# Exploring a nanobody interface with a zinc-finger protein

The target is a transcription factor zinc-finger domain-containing protein from unclassified Elusimicrobiota.

Target sequence: MAHCPKCRVIELEEFDSEKGIKLDQCPECGGRWFDMGELEKSSAHPEKVAQAKIDGPLRPRETDRNCPRCDRAMLNAGFISEFLRADLCQDGHGLWLDKHELHLVDKLLAE

Starting nanobody, numbered sequentially along the chain: QVQLVESGGRLVQTGGSLRLSCAASGDTDSINLMGWFRQAPGKEREFVAAIFWEDGETYYADSVAGRFTISRDNAKNTVALQMNSLKPEDTAIYYCAAAVRLKRVVFKTYWGQGTQVTVSS

Modelled complex:
């Protein structure tokens, strides 16, 4: 069972996104977990997401939040800019975005 | 290049209010969004609030939502942070930040020098 990295004891709930992608969301805080590849599939501009990942994390640092797939501590890093920070699984299982970060992603990647 | 100058930080009591201001100069037409970060002693710098320059849409960290309000003055290239119901946990150096798009998905962040806010019991 996958637990919310922010709320810890709250289980993530699977839901169907607008794009038909099954995603995991915390019912308490509203943050989302994206397995590898799911953020790209959820974006109107998957090539922009891929380029941001190639450009790499900005000022990564260890966090006390654990990956919901492997339970290892994640790295908090800027994704695209310092204004948008994500928690990245060190083993590449995926990434976590807090609720307010979700709102920023669409704005920063819009053209 | 963009230069940012913060002002307004000072000592206030718990429950009080304070308004921070940040003036932007230089290549201000290239700014995509501005915002505030803060760094408490012994902690990493954290996001507080942001406002998009084009449409004025605002975003807040959960810890300040409902208490802080970010606003902008288009005519003066200035953003403000109205901080209400202040708590000792809000004690930090507050940094103004601006994000400028360099490429399709690459931004450069410019930082101010910081202004100290201290909230006493």
């Amino acid at each position: 069972m996958a637990h919310c990295p922010k709320c810890r004891v709250i289980e993530l709930e699977e839901f169907d996104s607008e794009k038909g992608i099954k995603l995991d969301q915390c019912p308490e805080c509203g943050g989302r977990w994206f397995d590898m590849g799911e953020l790209e599939k959820s974006s109107a501009h998957p090539e922009k997401v891929a380029q941001a990942k190639i450009d790499g994390p900005l000022r990564p640092r260890e966090t006390d939040r654990n990956c919901p797939r492997c339970d290892r501590a994640m790295l908090n890093a800027g994704f695209i800019s310092e204004f948008l920070r994500a928690d990245l699984c060190q083993d590449g299982h995926g990434l976590w975005l807090d609720k307010h970060e979700l709102h920023l992603v669409d704005k920063l990647l819009a053209e | 290049q963009v230069q940012l100058v913060e002002s307004g930080g000072r000592l206030v009591q718990t429950g009080g209010s304070l308004r921070l201001s940040c003036a932007a100069s230089g290549d201000t037409d290239s700014i995509n969004l501005m915002g505030w970060f803060r760094q408490a002693p012994g902690k990493e710098r954290e996001f507080v609030a942001a406002i998009f320059w084009e449409d004025g849409e605002t975003y807040y960290a959960d810890s300040v939502a409902g208490r802080f309000t970010i606003s902008r003055d288009n005519a003066k290239n200035t953003v403000a942070l109205q901080m209400n119901s202040l708590k000792p946990e809000d004690t930090a150096i507050y940094y103004c930040a601006a994000a400028v798009r360099l490429k399709r998905v690459v931004f450069k962040t410019y930082w101010g020098q910081g202004t100290q806010v201290t909230v006493s019991s």

All structures and binding outcomes here are computed predictions, and none has been measured.

## 1. F52E and F107W

The binder's F52, in CDR2, rests against target L104, K107 and L108, while its F107, in CDR3, contacts target I80, S81 and L108. What happens with F52E and F107W together?

The predicted effect is negative, so the starting design remains the running best. W107 keeps those partners, but E52 retains only target K107. A charged group probably suits the two leucines poorly, though neither substitution is tested alone.

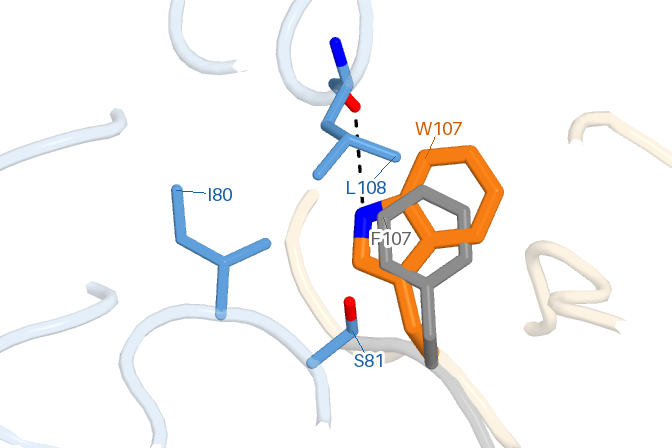
F107W beside target I80, S81 and L108, with the old side chain gray, the new one orange and target residues blue. Each close-up shows one of several predicted models, with close polar atoms joined by dashes; the description keeps to bonds found in a majority of the models.

## 2. A99G

In CDR3, binder A99 touches target F83. Does removing its methyl group with A99G matter?

The predicted effect is neutral, and alanine stays. Glycine only grazes F83, but several other binder residues surround that ring and may compensate.

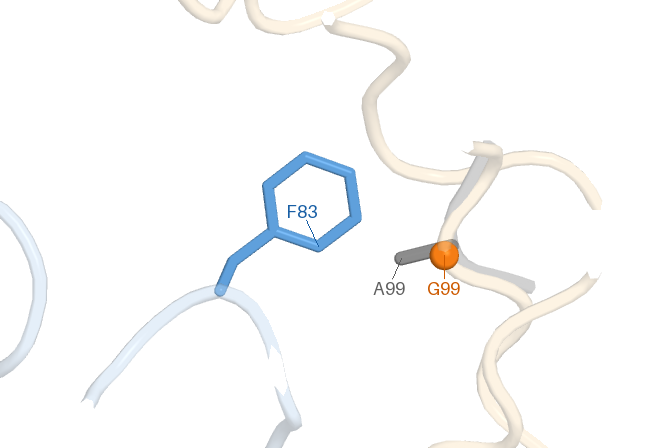
A99G beside target F83.

## 3. R101N

Binder R101, also in CDR3, hydrogen-bonds to the backbone of target L108. How does the shorter, uncharged side chain of R101N fare?

Its predicted effect is positive, making this mutant the running best. N101 merely brushes target E111, while binder L33 gains target L108 and binder V106 gains target L58 and I80. The benefit may come from neighbors settling differently.

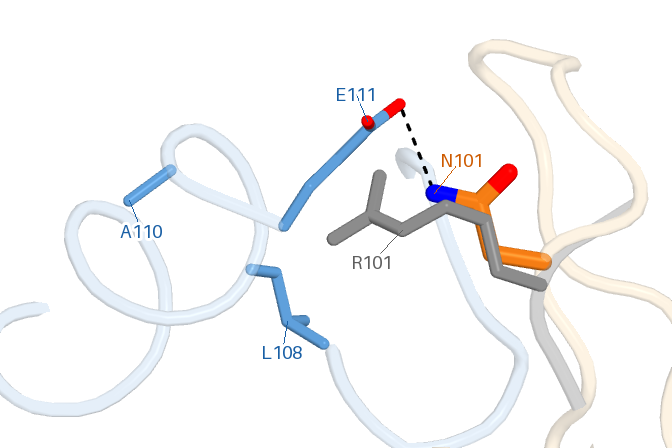
R101N with target L108, A110 and E111.

## 4. V106R

Binder V106 now lies against target D55, L58 and I80. Does V106R suit this spot?

The predicted effect is positive, and R106 joins the running best. Arginine still contacts D55 and L58 and adds hydrogen bonds to the backbone of target D55 and G56. Its long stem and polar tip probably serve both packing and bonding.

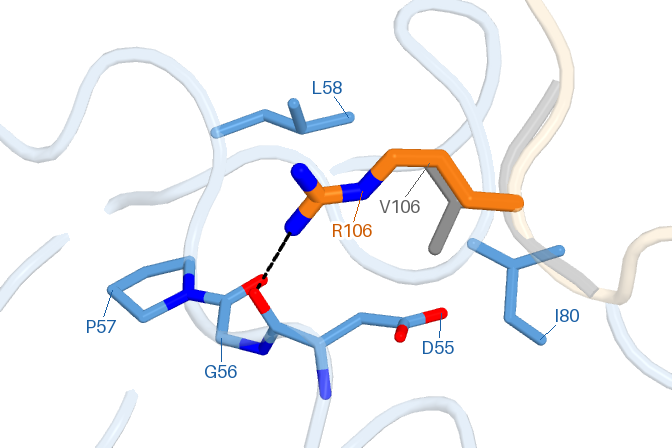
V106R with target D55, G56, P57, L58 and I80.

## 5. F107Y

Binder F107 contacts target I80, S81, L108 and E111, and forms a backbone-to-backbone hydrogen bond with I80. What does the hydroxyl of F107Y add?

The predicted effect is negligible, so the running best stands. Tyrosine keeps these contacts and hydrogen-bonds to the backbone of target L108. Elsewhere one salt bridge appears and another disappears. An extra hydrogen bond need not pay, perhaps because it replaces one with water.

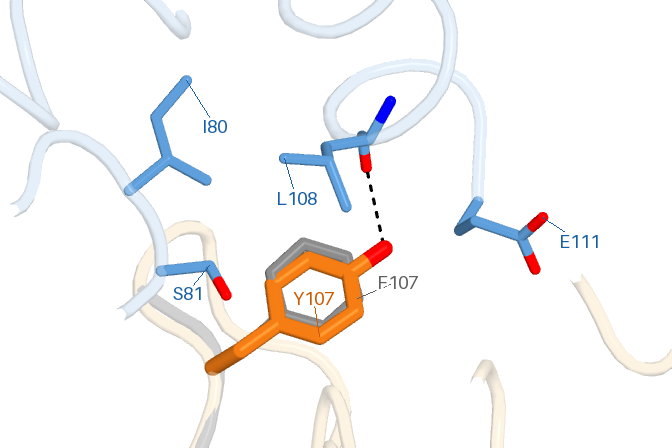
F107Y with target I80, S81, L108 and E111.

## 6. T28V and F107Y

Binder T28, in CDR1, has no lasting target contact, and F107 sits as before. What comes of pairing T28V with F107Y?

The predicted effect is again neutral, and neither is kept. V28 also makes no steady contact, which likely explains its indifference, while Y107 repeats its bond to target L108.

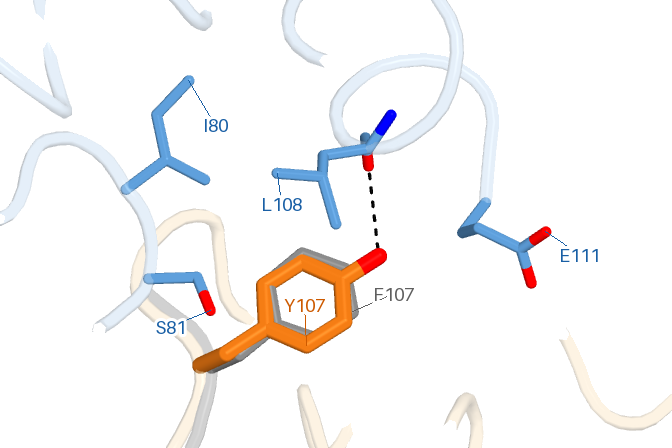
F107Y, in the mutant with T28V, near target I80, S81, L108 and E111.

## 7. R104P

In the running best, binder R104 of CDR3 has no consistent partner. How does the loop take the rigid proline of R104P?

With a neutral predicted effect, the running best is unchanged. P104 just skims target K48 and Q51, so the arginine appears dispensable.

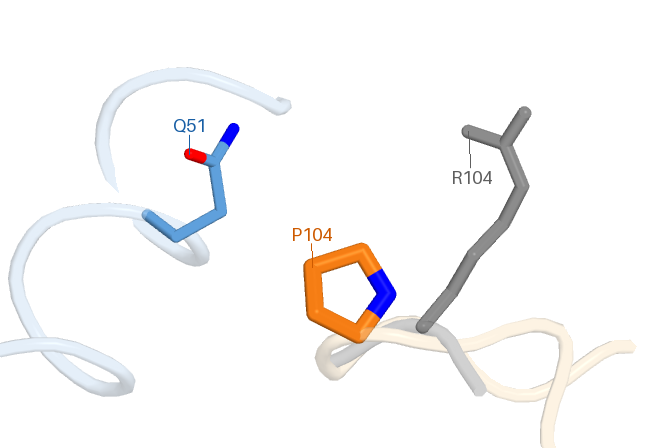
R104P near target Q51.

## 8. A99G

Binder A99 still touches target F83. Does A99G behave differently with N101 and R106 present?

The predicted effect remains neutral, and alanine is retained. Glycine again hardly reaches F83, suggesting that this methyl contributes little.

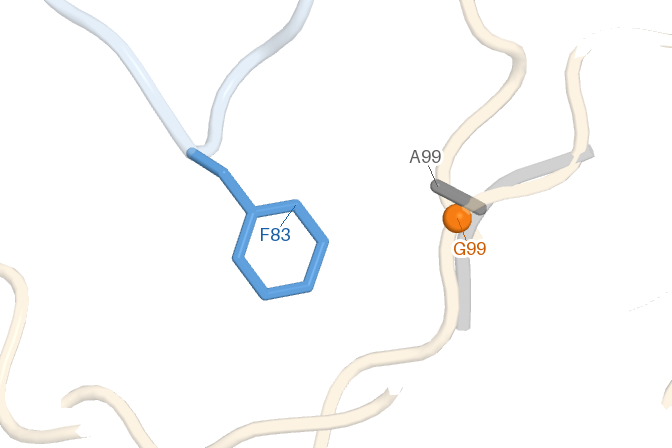
A99G next to target F83.

## 9. V105Q

Binder V105, in CDR3, nestles against K48, Q51 and A52 on a target helix. What does the longer, polar side chain of V105Q do?

The predicted effect is strongly negative, and the mutant is dropped. Q105 hydrogen-bonds to target K48 and contacts E47, but leaves Q51 and A52. Binder L33 also loses target L108. Glutamine seems to pull the loop out of register.

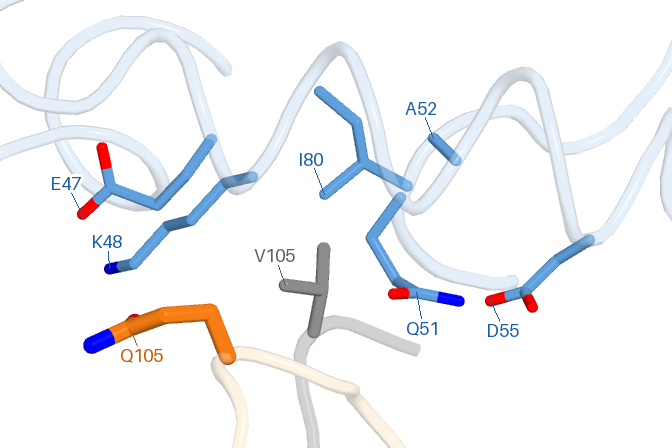
V105Q with target E47, K48, Q51, A52, D55 and I80.

## 10. E54R and F107Y

Binder E54, in CDR2, lies near the like-charged target E111, while F107 occupies its site by target I80, S81, L108 and E111. How does E54R fare alongside F107Y?

Here the predicted effect is positive, and both enter the running best. R54 finds no stable partner, and Y107 bonds to the backbone of target L108. Since F107Y alone was neutral, relief of charge repulsion by E54R is the likelier cause.

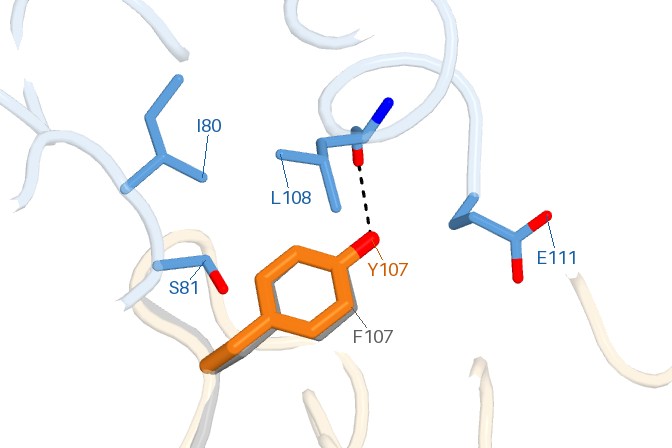
F107Y, in the mutant with E54R, near target I80, S81, L108 and E111.

## 11. K103T, R104P and V105H

Binder K103 and R104 lack steady contacts, while V105 meets target K48, Q51 and A52. What follows from changing this CDR3 stretch with K103T, R104P and V105H?

The trio's predicted effect is positive, and all are carried forward. T103 stays free, and P104 grazes target K48 and L109. H105 keeps target K48 and Q51 and hydrogen-bonds to D55. That bond may help, as may a stiffer loop, but the credit cannot be divided.

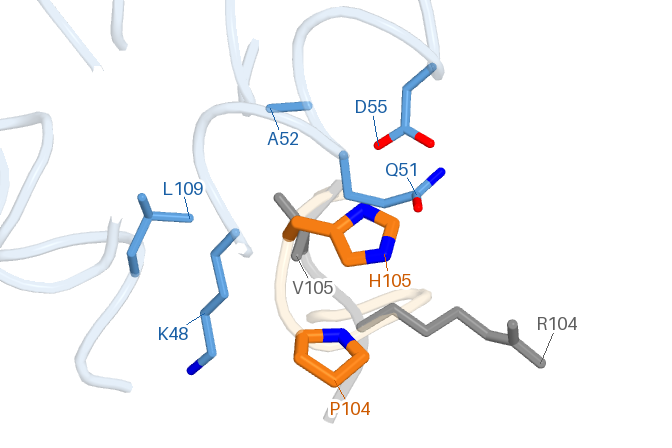
V105H and R104P with target K48, Q51, A52, D55 and L109.

## 12. F52Y and Y107F

Binder F52 contacts target L104, K107, L108 and E111, and Y107 hydrogen-bonds to the backbone of L108. What if F52Y adds one hydroxyl while Y107F removes another?

A strongly negative predicted effect leaves the running best in place. Y52 hydrogen-bonds to target E111 but loses both leucines, whereas F107 keeps its packing. Phenylalanine and tyrosine were interchangeable at 107 earlier, so suspicion falls on F52Y, which sheds the same leucines as F52E.

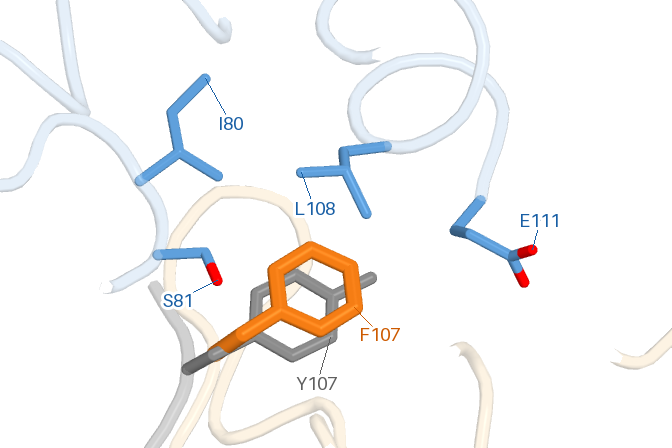
Y107F with target I80, S81, L108 and E111.

## 13. H105T

Binder H105 touches target K48 and Q51 and hydrogen-bonds to D55. How does the smaller threonine of H105T compare?

The predicted effect is neutral, so histidine stays. T105 preserves all three interactions and adds target A52 and L109. Its hydroxyl apparently stands in for histidine's polar ring.

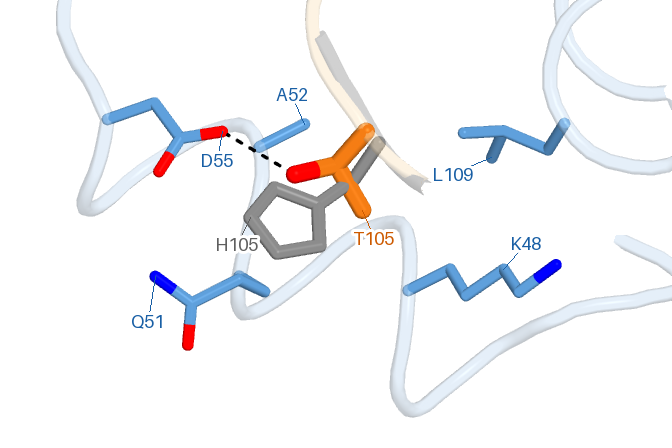
H105T with target K48, Q51, A52, D55 and L109.

## 14. H105L and Y107I

Binder H105 bonds to target D55, while Y107 lies against target I80, S81 and L108. How do two aliphatic replacements, H105L and Y107I, perform?

Their predicted effect is strongly negative, and both are discarded. L105 contacts target E47 and Q51 without the D55 bond, and I107 scarcely reaches the former partners of tyrosine. Either loss could be responsible.

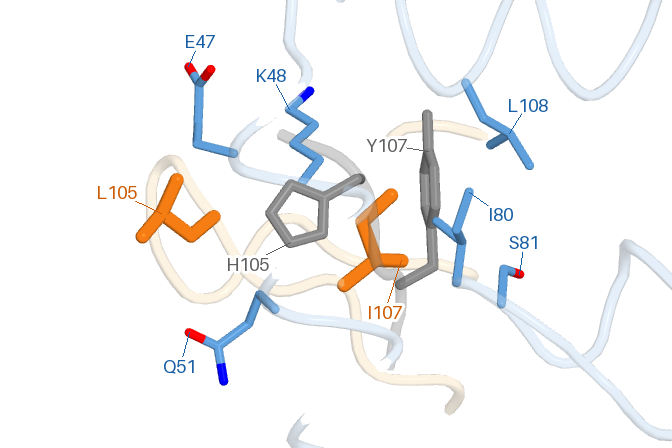
H105L and Y107I, with the old binder laid onto the new pose, near target E47, K48, Q51, I80, S81 and L108.

## 15. H105L

Starting again from binder H105, with its contacts to target K48, Q51 and D55, what does H105L do alone?

By itself, it has a strongly negative predicted effect and is not kept. Leucine cannot hydrogen-bond to D55 and, like glutamine, shifts toward target E47. Binder L33 and F52 both lose target L108. Valine was tolerated without that bond, so shape probably matters as well as polarity.

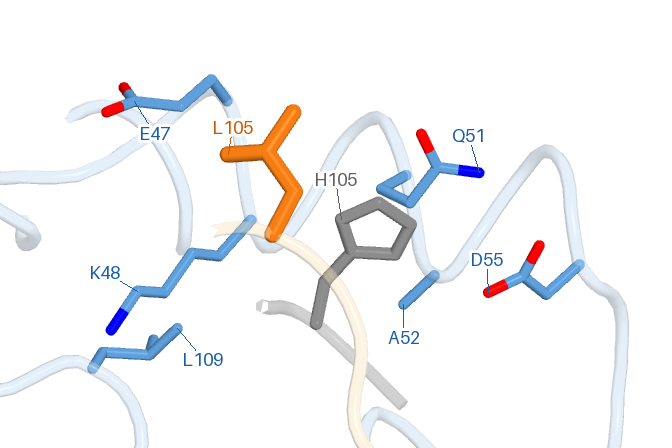
H105L with target E47, K48, Q51, A52, D55 and L109.

## 16. G35A and Y107L

Binder G35, in CDR1, lightly touches target F83, and Y107 packs against target I80, S81 and L108. What results from G35A with Y107L?

The predicted effect is strongly negative, so the running best holds. A35 has no steady contact. L107 keeps the backbone bond to target I80 but packs against only S81. Losing the ring is a plausible cause, though G35A may contribute.

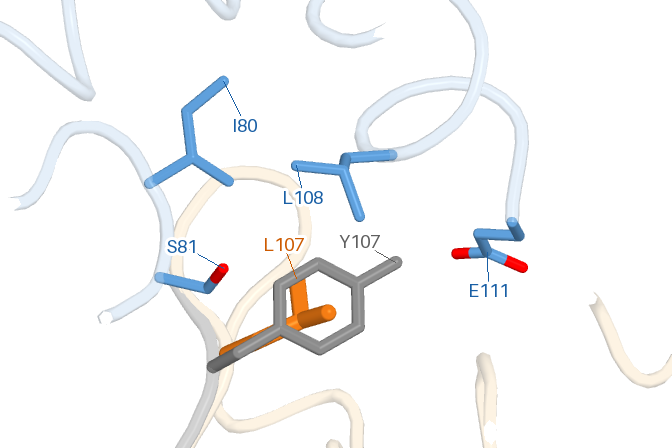
Y107L with target I80, S81, L108 and E111.

## What this target wants

The overall best is mutant 11, which carries E54R, R101N, K103T, R104P, V105H, V106R and F107Y. Its modelled interface is confident, and it is predicted to bind far better than the starting design.

Final sequence: QVQLVESGGRLVQTGGSLRLSCAASGDTDSINLMGWFRQAPGKEREFVAAIFWRDGETYYADSVAGRFTISRDNAKNTVALQMNSLKPEDTAIYYCAAAVNLTPHRYKTYWGQGTQVTVSS

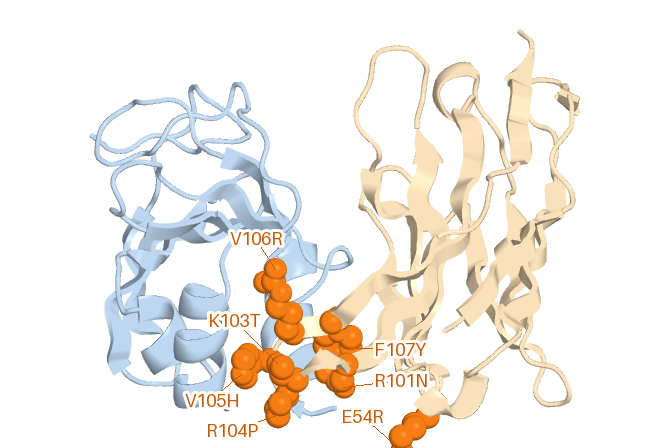
The whole final complex, with the target pale blue, the binder pale orange and side chains that differ from the start as orange spheres.

The predictions favor nonpolar cover for two target patches. Target F83 is surrounded by binder L33, F37, F47, A50, A97 and A99, the last of which tolerates glycine. Target L104 and L108 suit phenylalanine at binder 52. Binder D55, E57 and Y59 engage target K107 nearby, and binder E44 pairs with target R61, though these positions were never varied.

In CDR3, the predictions favor asparagine over arginine at 101, histidine or threonine at 105 to bond with target D55, arginine at 106 to reach the target backbone, and tyrosine or phenylalanine at 107.

They argue against glutamine or leucine at binder 105. More tentatively, since the evidence comes from combined substitutions, they disfavor polar groups at 52, aliphatic side chains at 107 and a negative charge at 54 near target E111. A new hydrogen bond is expected to help most when the surrounding packing survives.